# A nanobody against CTN_0877, substitution by substitution

The nanobody covers a mixed surface on CTN_0877, a putative regulatory protein from Thermotoga neapolitana. Helical segments present aromatic, aliphatic and charged side chains, next to a short stretch of strand and a loop near the N-terminus.

Target sequence: MYGLINIGFGNVIAGDRVIAIVNPESSPLKRMKDEAKIEGKLIDATYGRKTRSIIITDSNHIILSAIQPETIAQRFMENFYEIEKTLREGKK

Starting nanobody: QLQLVESGGGLVQAGGSMRLSCAASRNVAGMLPGWHRQAPGKQRELVAKIYRMVTLSADSVKGRFTISRDNTKNTVYLQMNSLKVEDTAVYYCAAIDLERREMYWGQGTQVTVSS

Predicted starting complex, target first:
Amino acid sequence: MYGLINIGFGNVIAGDRVIAIVNPESSPLKRMKDEAKIEGKLIDATYGRKTRSIIITDSNHIILSAIQPETIAQRFMENFYEIEKTLREGKK
Amino acid sequence: QLQLVESGGGLVQAGGSMRLSCAASRNVAGMLPGWHRQAPGKQRELVAKIYRMVTLSADSVKGRFTISRDNTKNTVYLQMNSLKVEDTAVYYCAAIDLERREMYWGQGTQVTVSS
């Protein structure tokens, strides 16, 4: 199981459910957001701040965060840090 | 078990572009593929990695290099733009099988950036 990812304001999400972390400036992403809202699959974790990231899950939920995409991507990748470190010590 | 074969390396002038490919012998969708490089006299360093559609790149290549994947072809790519002489290195494809806790490496492909 992958760890939890902090997406701001005390909110965490399950890392193993994350598919993509994208910038909200894309026109297709705006449509995705609107469709998710209609389907009851939009989760707004911005706390009223500007949306900086759109997180797409394997259940087609759309999660909005005020944290920059690179920061969330780093937190997502931290789930693999210990296994990467262990395997590097195994001579690669 | 898993074979990784890099291609697309070679000689390129500074400021140029090049795309590396890494063909995997089987499906890598549940793995953590990445690109590493080793310049002469230096330690091997991470360049970029990808899991699903989430990517992370080293600061030294951020904005210039882009990792991507095509799971229907079992292939991982590294698009390198605005190449600099310091990007000269052997580039290695790697993949971590998270379930088996194993790491696999390709043989490497030379990239030489001339001024």

All interfaces here are generated by a model, and the effects on binding are predicted from them, so neither is measured. Residues are numbered sequentially along each chain, without an antibody scheme. Every substitution is in the binder, and each variant is made from and compared with the parent, the best design so far.

## CDR2 and CDR3 on the helical face

Problem: What does Y51G/M103E do to the starting design?

Solution: Computed binding goes down sharply, and the parent stays. Binder Tyr51 hydrogen-bonds to target Tyr2 and lies against Tyr2, Phe76 and Phe80, while binder Met103 touches target Leu87. The variant cannot be placed reliably. Removing the ring and putting a charge beside leucine could both hurt.

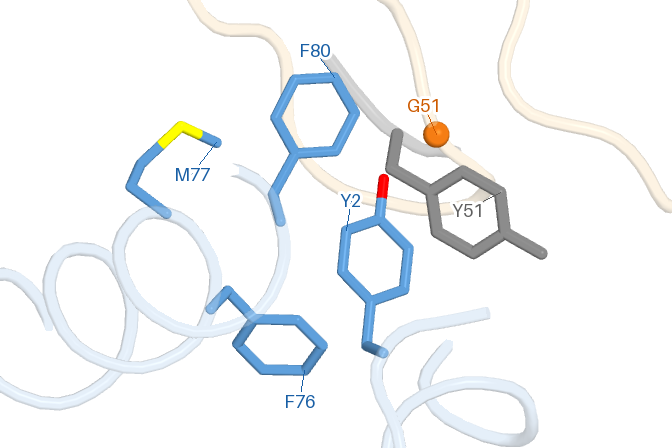
Y51G beside target Tyr2, Phe76, Met77 and Phe80, with the old side chain gray, the new one orange and target residues blue. These views use one predicted model apiece and draw its polar contacts as dashes; a bond that most other predictions lack is treated as absent in the text.

Problem: How does R101M, in CDR3, compare?

Solution: It ranks worse and is dropped. Binder Arg101 rests on target Ile83, but with methionine the model finds no dependable pose. A nonpolar chain might seem to suit isoleucine, so this contact does not explain the loss.

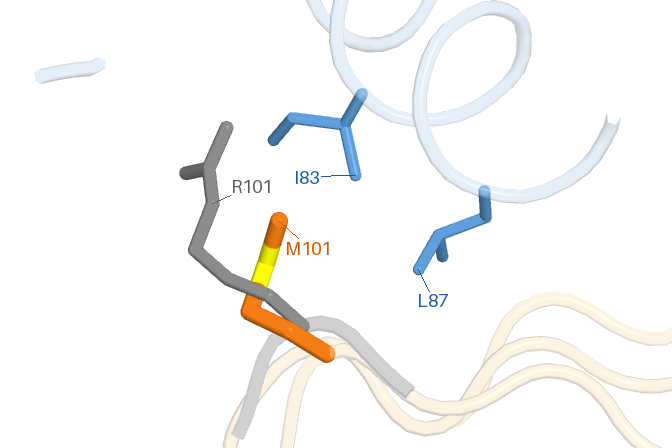
R101M near target Ile83 and Leu87.

Problem: What follows from R52E/V54T, both in CDR2?

Solution: A large predicted loss follows, and neither is kept. Binder Arg52 hydrogen-bonds to the backbone of target Asp16 and Val18, and binder Val54 nestles among target Ala20, Ile21, Ala73 and Phe76. The variant's position is uncertain. Glutamate cannot donate to backbone carbonyls, and threonine brings a hydroxyl into nonpolar surroundings; either may be responsible.

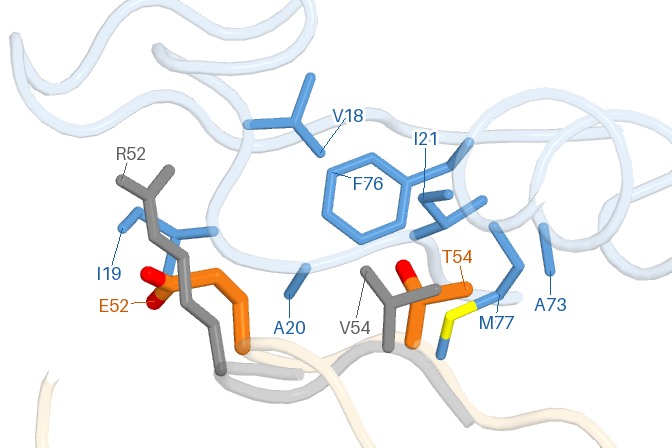
R52E/V54T laid onto the parent's pose, with target Val18 to Ile21, Ala73 and Phe76.

Problem: Where does M53Q/M103R rank?

Solution: It ranks about level, so the parent stands. Binder Gln53 keeps methionine's backbone hydrogen bond with target Ile19 and its packing against Ile19 and Ala20. Binder Arg103 still touches target Leu87 and adds backbone bonds with target Arg88 and Gly90. That Arg88 also gains hydrogen bonds with binder Arg100 and Arg101 and a salt bridge with binder Glu102, while binder Leu32 leaves target Glu84. Extra polar contacts need not improve a prediction, perhaps because they replace bonds to water.

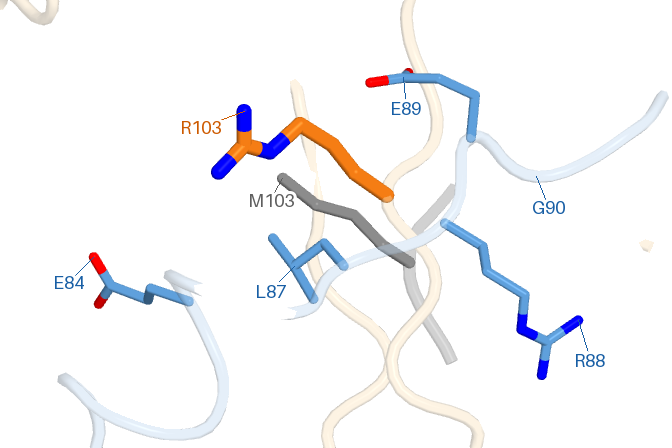
M103R with target Leu87, Arg88 and Gly90.

## The aromatic patch and its neighbours

Problem: How does the design respond to Y51K/L56V?

Solution: It is expected to be a stronger binder and becomes the parent. Binder Lys51 preserves tyrosine's hydrogen bond to target Tyr2 and its aromatic neighbours, and also reaches target Met77. Binder Val56 keeps leucine's contacts with target Gln74 and Met77 and adds Ala73. CDR2 may fit the helix more closely, though neither substitution can be credited alone.

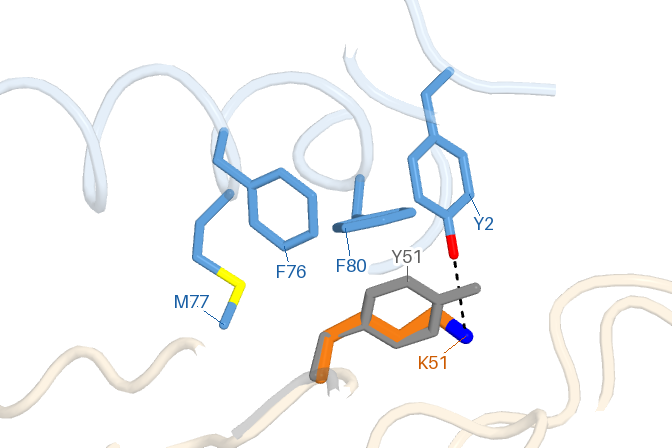
Y51K among target Tyr2, Phe76, Met77 and Phe80.

Problem: What is predicted for I50M/R52Q?

Solution: By the model, the variant is far less likely to bind, and it is set aside. No trustworthy pose emerges. Binder Ile50 only grazes target Met77, so suspicion falls on binder Arg52, whose bonds to the target backbone may be beyond glutamine's reach. Met50 could also disturb the binder itself.

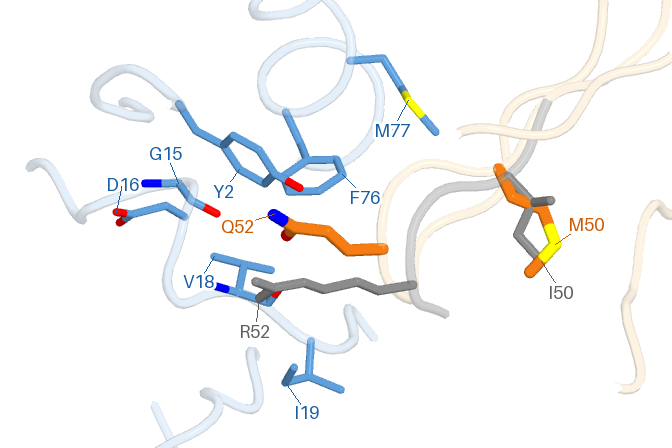
I50M/R52Q overlaid on the parent's pose, near target Asp16, Val18, Ile19 and Met77.

Problem: What happens with L32P/M53Q?

Solution: The variant ranks far worse, leaving the parent in place. Binder Leu32, in CDR1, lies against target Met77, Phe80 and Glu84, and the variant has no clear placement. Since Gln53 was tolerated alongside M103R, proline is the likelier cause, as it shortens the side chain and constrains the backbone.

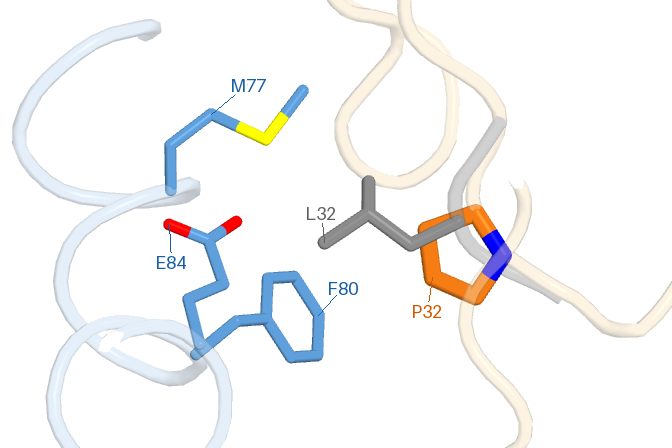
L32P set on the parent's pose, beside target Met77, Phe80 and Glu84.

Problem: What is the effect of K51L alone?

Solution: Computed binding goes up, and Leu51 is carried forward. Leucine gives up the hydrogen bond to target Tyr2 but still packs against Tyr2, Phe76, Met77 and Phe80. Elsewhere, binder Arg52 gains contact with target Tyr2 and binder Met103 with target Arg88, while binder Leu32 loses target Phe80. Holding a charge in this nonpolar patch probably costs more than the hydrogen bond repays.

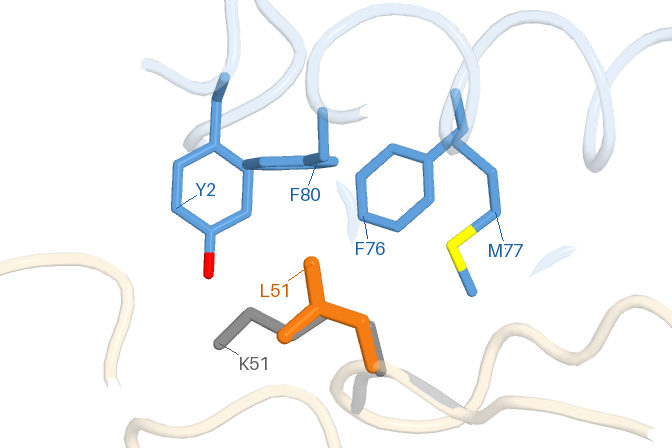
K51L against target Tyr2, Phe76, Met77 and Phe80.

## The strand and the CDR1 and CDR3 contacts

Problem: How does M53Q fare by itself?

Solution: Predicted binding is essentially unchanged, and the parent keeps Met53. Both side chains touch target Ile19 and Ala20, and both allow the main-chain hydrogen bond with Ile19. This position seems to work largely through its backbone.

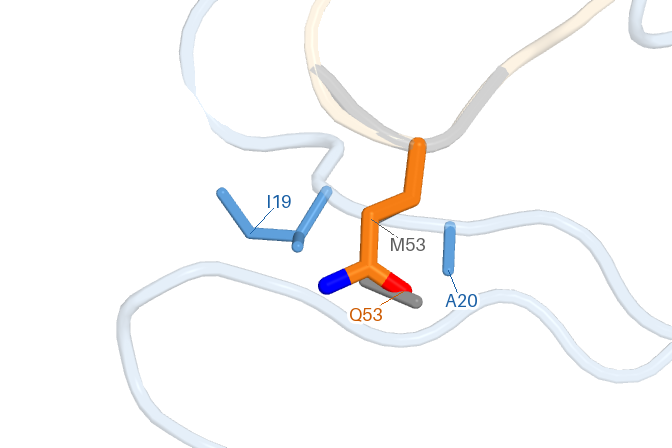
M53Q next to target Ile19 and Ala20.

Problem: What does P33L/R101Q bring?

Solution: It brings a predicted gain, and both substitutions enter the parent. Binder position 33 has no lasting contact with the target as proline or leucine. Binder Gln101 touches target Ile83 as arginine does, while binder Leu98 loses that contact. The contacts do not account for the gain, and either substitution could supply it.

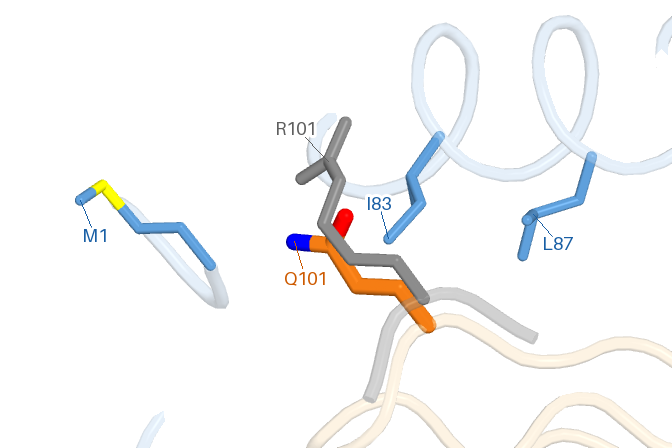
R101Q with target Met1, Ile83 and Leu87.

Problem: How does R52Y/M53P compare with this parent?

Solution: It is expected to be a much weaker binder and is discarded. The model cannot settle on a pose. Tyrosine is unlikely to reproduce binder Arg52's bonds to target Asp16 and Val18, and proline lacks the amide hydrogen that pairing with target Ile19 may require. The effects cannot be separated.

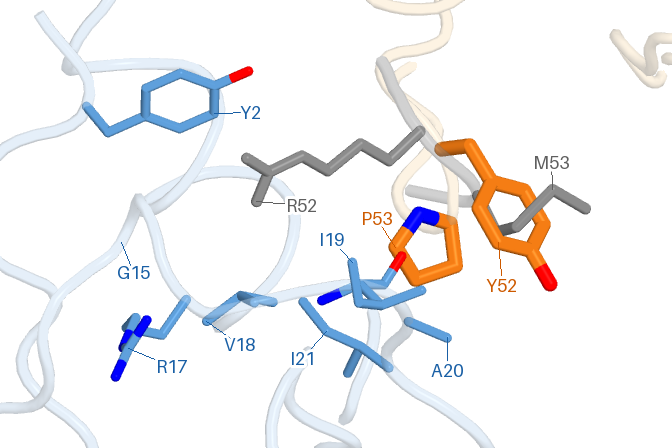
R52Y/M53P laid onto the parent's pose, along target Tyr2 and Arg17 to Ile21.

Problem: What does L32Y do in CDR1?

Solution: Computed binding goes down, so Leu32 stays. Binder Tyr32 keeps leucine's contacts with target Phe80 and Glu84, adds Met77 and hydrogen-bonds to Glu84. However, binder Lys49 stops packing against that same glutamate, its salt-bridge partner. The larger ring may gain its contacts at a neighbour's expense.

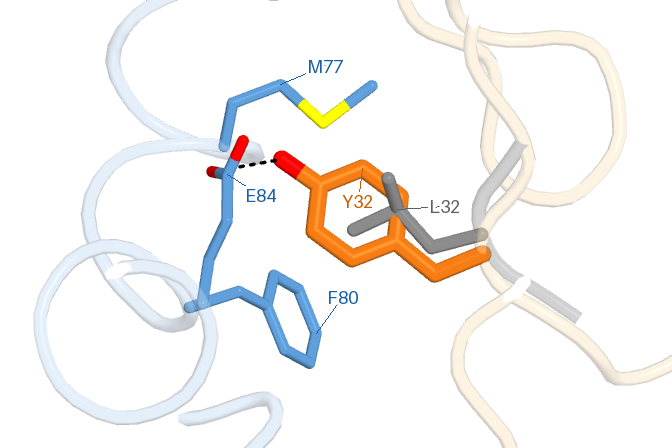
L32Y beside target Met77, Phe80 and Glu84.

Problem: And what of L32Y/M103E?

Solution: The predicted loss is large, and the parent is retained. Binder Met103 lies on target Leu87 and Arg88, with a backbone hydrogen bond to target Lys91; the variant has no reliable pose. Since L32Y alone costs less, Glu103 appears to add harm, possibly by putting a negative charge near target Leu87 and Glu84.

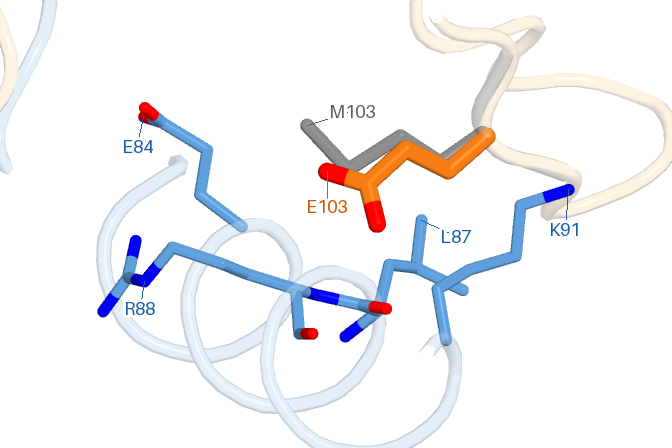
M103E overlaid on the parent's pose, with target Glu84, Leu87, Arg88 and Lys91.

## CDR2 between helix and strand

Problem: What happens when L51K returns lysine to the current parent?

Solution: The variant ranks far worse and is not kept. Binder Leu51 sits among target Tyr2, Phe76, Met77 and Phe80, whereas lysine yields no convincing pose. This fits a preference for a nonpolar side chain. Lys51 does support a pose without P33L/R101Q, a dependence on background that the contacts leave unexplained.

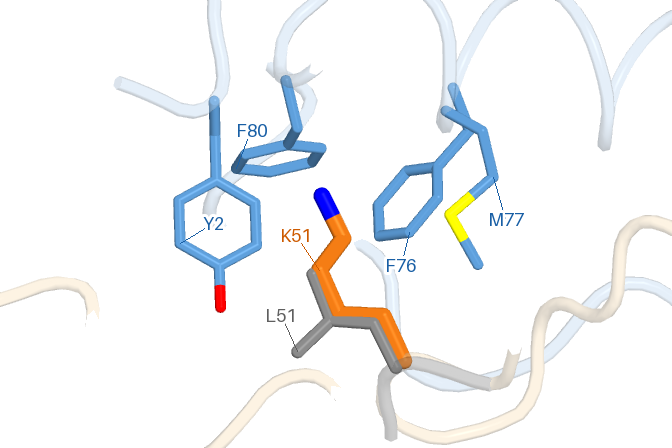
L51K set on the parent's pose, among target Tyr2, Phe76, Met77 and Phe80.

Problem: Where does L51A/Q101R stand?

Solution: Computed binding falls steeply, and the parent holds. Binder Ala51 still touches target Phe76 and Met77 but no longer reaches Tyr2 or Phe80. Binder Arg101 stays on target Ile83, which binder Leu98 regains. An underfilled aromatic patch is a plausible cause, though undoing Gln101 may contribute.

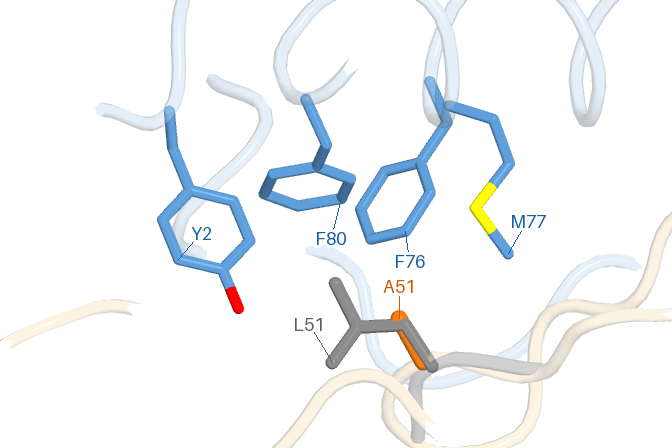
L51A facing target Tyr2, Phe76, Met77 and Phe80.

Problem: What does the model make of L51F/M103R?

Solution: It finds the variant much less likely to bind, and neither substitution is adopted. Binder Phe51 keeps target Phe76, Met77 and Phe80, but both it and binder Arg52 lose target Tyr2. Binder Lys49 also stops packing against target Glu84. Binder Arg103 again touches target Leu87 and bonds to the backbone of Arg88 and Gly90, in place of Lys91. Because M103R was tolerated in an earlier pair, the shape of phenylalanine is the likelier problem, although the starting design accommodates tyrosine here.

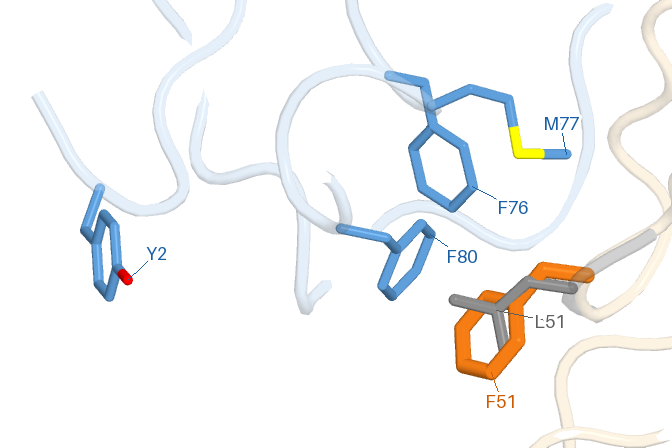
L51F with target Tyr2, Phe76, Met77 and Phe80.

Problem: What does V54L, which adds one carbon, do?

Solution: It causes a large predicted loss, so Val54 remains. Binder Leu54 keeps target Ile21 and Phe76 but trades Ala20 and Ala73 for Val18, and binder Met53 loses its backbone bond with target Ile19. The space between the target's alanines seems too tight for leucine, which may push CDR2 off the strand.

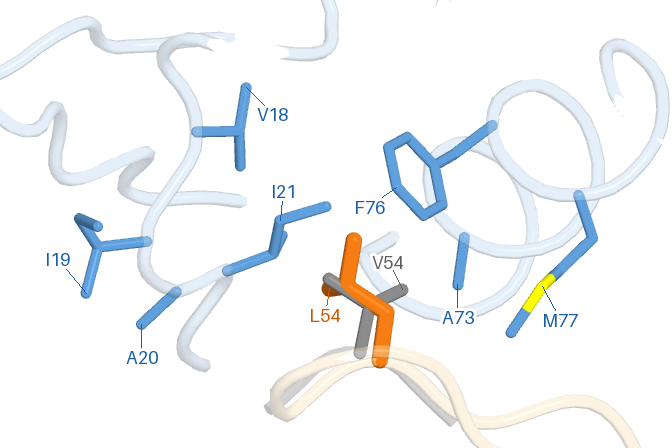
V54L amid target Val18 to Ile21, Ala73 and Phe76.

Problem: How does R52S/M103E fare?

Solution: A much weaker binder is expected, and the parent is unchanged. The variant lacks a well-defined pose. Serine is probably too short to replace binder Arg52 at target Asp16 and Val18, and glutamate again replaces binder Met103 beside target Leu87. Both may contribute.

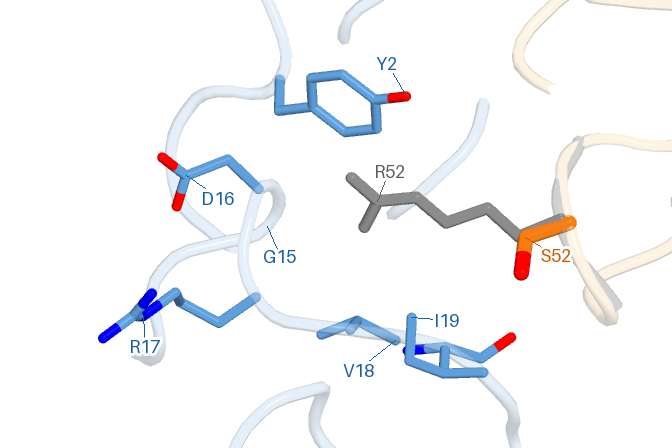
R52S laid onto the parent's pose, near target Tyr2, Asp16, Val18 and Ile19.

Problem: What is the result of L51D?

Solution: It ranks far worse, and Leu51 is retained. The model cannot place the variant with confidence. Short, charged aspartate probably cannot replace leucine's packing against target Tyr2, Phe76, Met77 and Phe80, and would be costly to bury there.

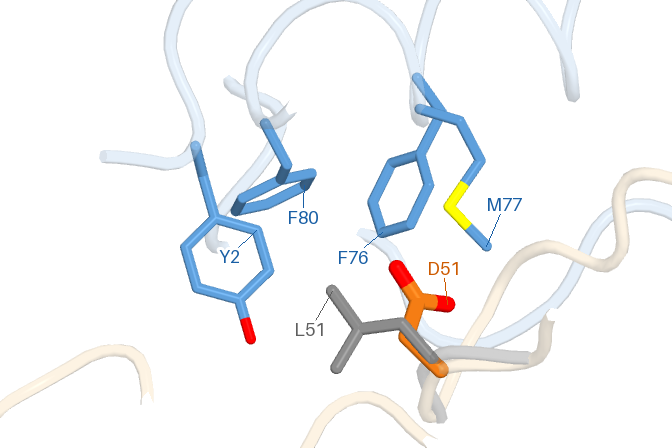
L51D overlaid on the parent's pose, among target Tyr2, Phe76, Met77 and Phe80.

## The whole interface

The best design carries P33L/Y51L/L56V/R101Q. It ranks far better than the start, and its interface is predicted with confidence.

Final nanobody: QLQLVESGGGLVQAGGSMRLSCAASRNVAGMLLGWHRQAPGKQRELVAKILRMVTVSADSVKGRFTISRDNTKNTVYLQMNSLKVEDTAVYYCAAIDLERQEMYWGQGTQVTVSS

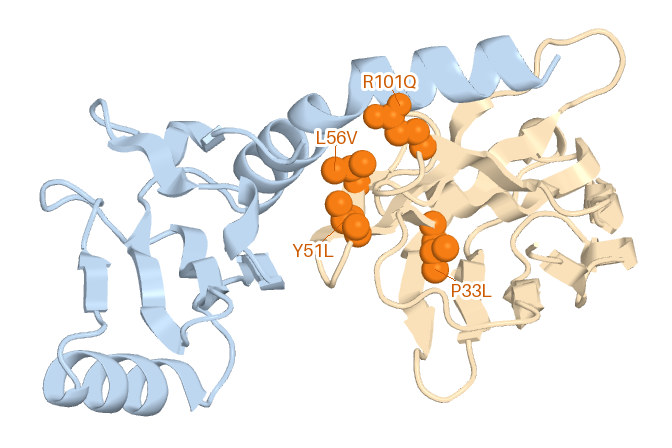
The final complex, with the target pale blue, the binder pale orange and side chains that differ from the start as orange spheres.

The predictions favor an interface centred on CDR2. Binder position 51 does best with leucine, a medium-sized nonpolar side chain, against target Tyr2, Phe76, Met77 and Phe80. Position 54 favors compact valine between target Ala20 and Ala73. Binder Arg52 donates hydrogen bonds to the target backbone, and every variant replacing it ranks far worse, though each carries a second substitution. Binder position 53 accepts methionine or glutamine, both preserving the backbone bond with target Ile19.

Around this core, the favored design sets binder Leu32 on target Phe80 and Glu84, binder Val56 on target Ala73, Gln74 and Met77, and binder Ile96 and Met103 on target Leu87. Binder Lys49 and framework Lys62 form salt bridges with target Glu84 and Glu70, respectively, though neither is varied. Binder Leu33 and Gln101 are favored as a pair.

In the binder, the predictions argue against charge at 51, leucine at 54, tyrosine at 32 and methionine at 101. With less certainty, because the evidence comes from paired substitutions, they also disfavor very small residues or phenylalanine at 51, proline at 32 or 53, and glutamate at 103. Overall, they favor well-sized nonpolar side chains and intact backbone bonds along the target's strand over simply adding polar contacts.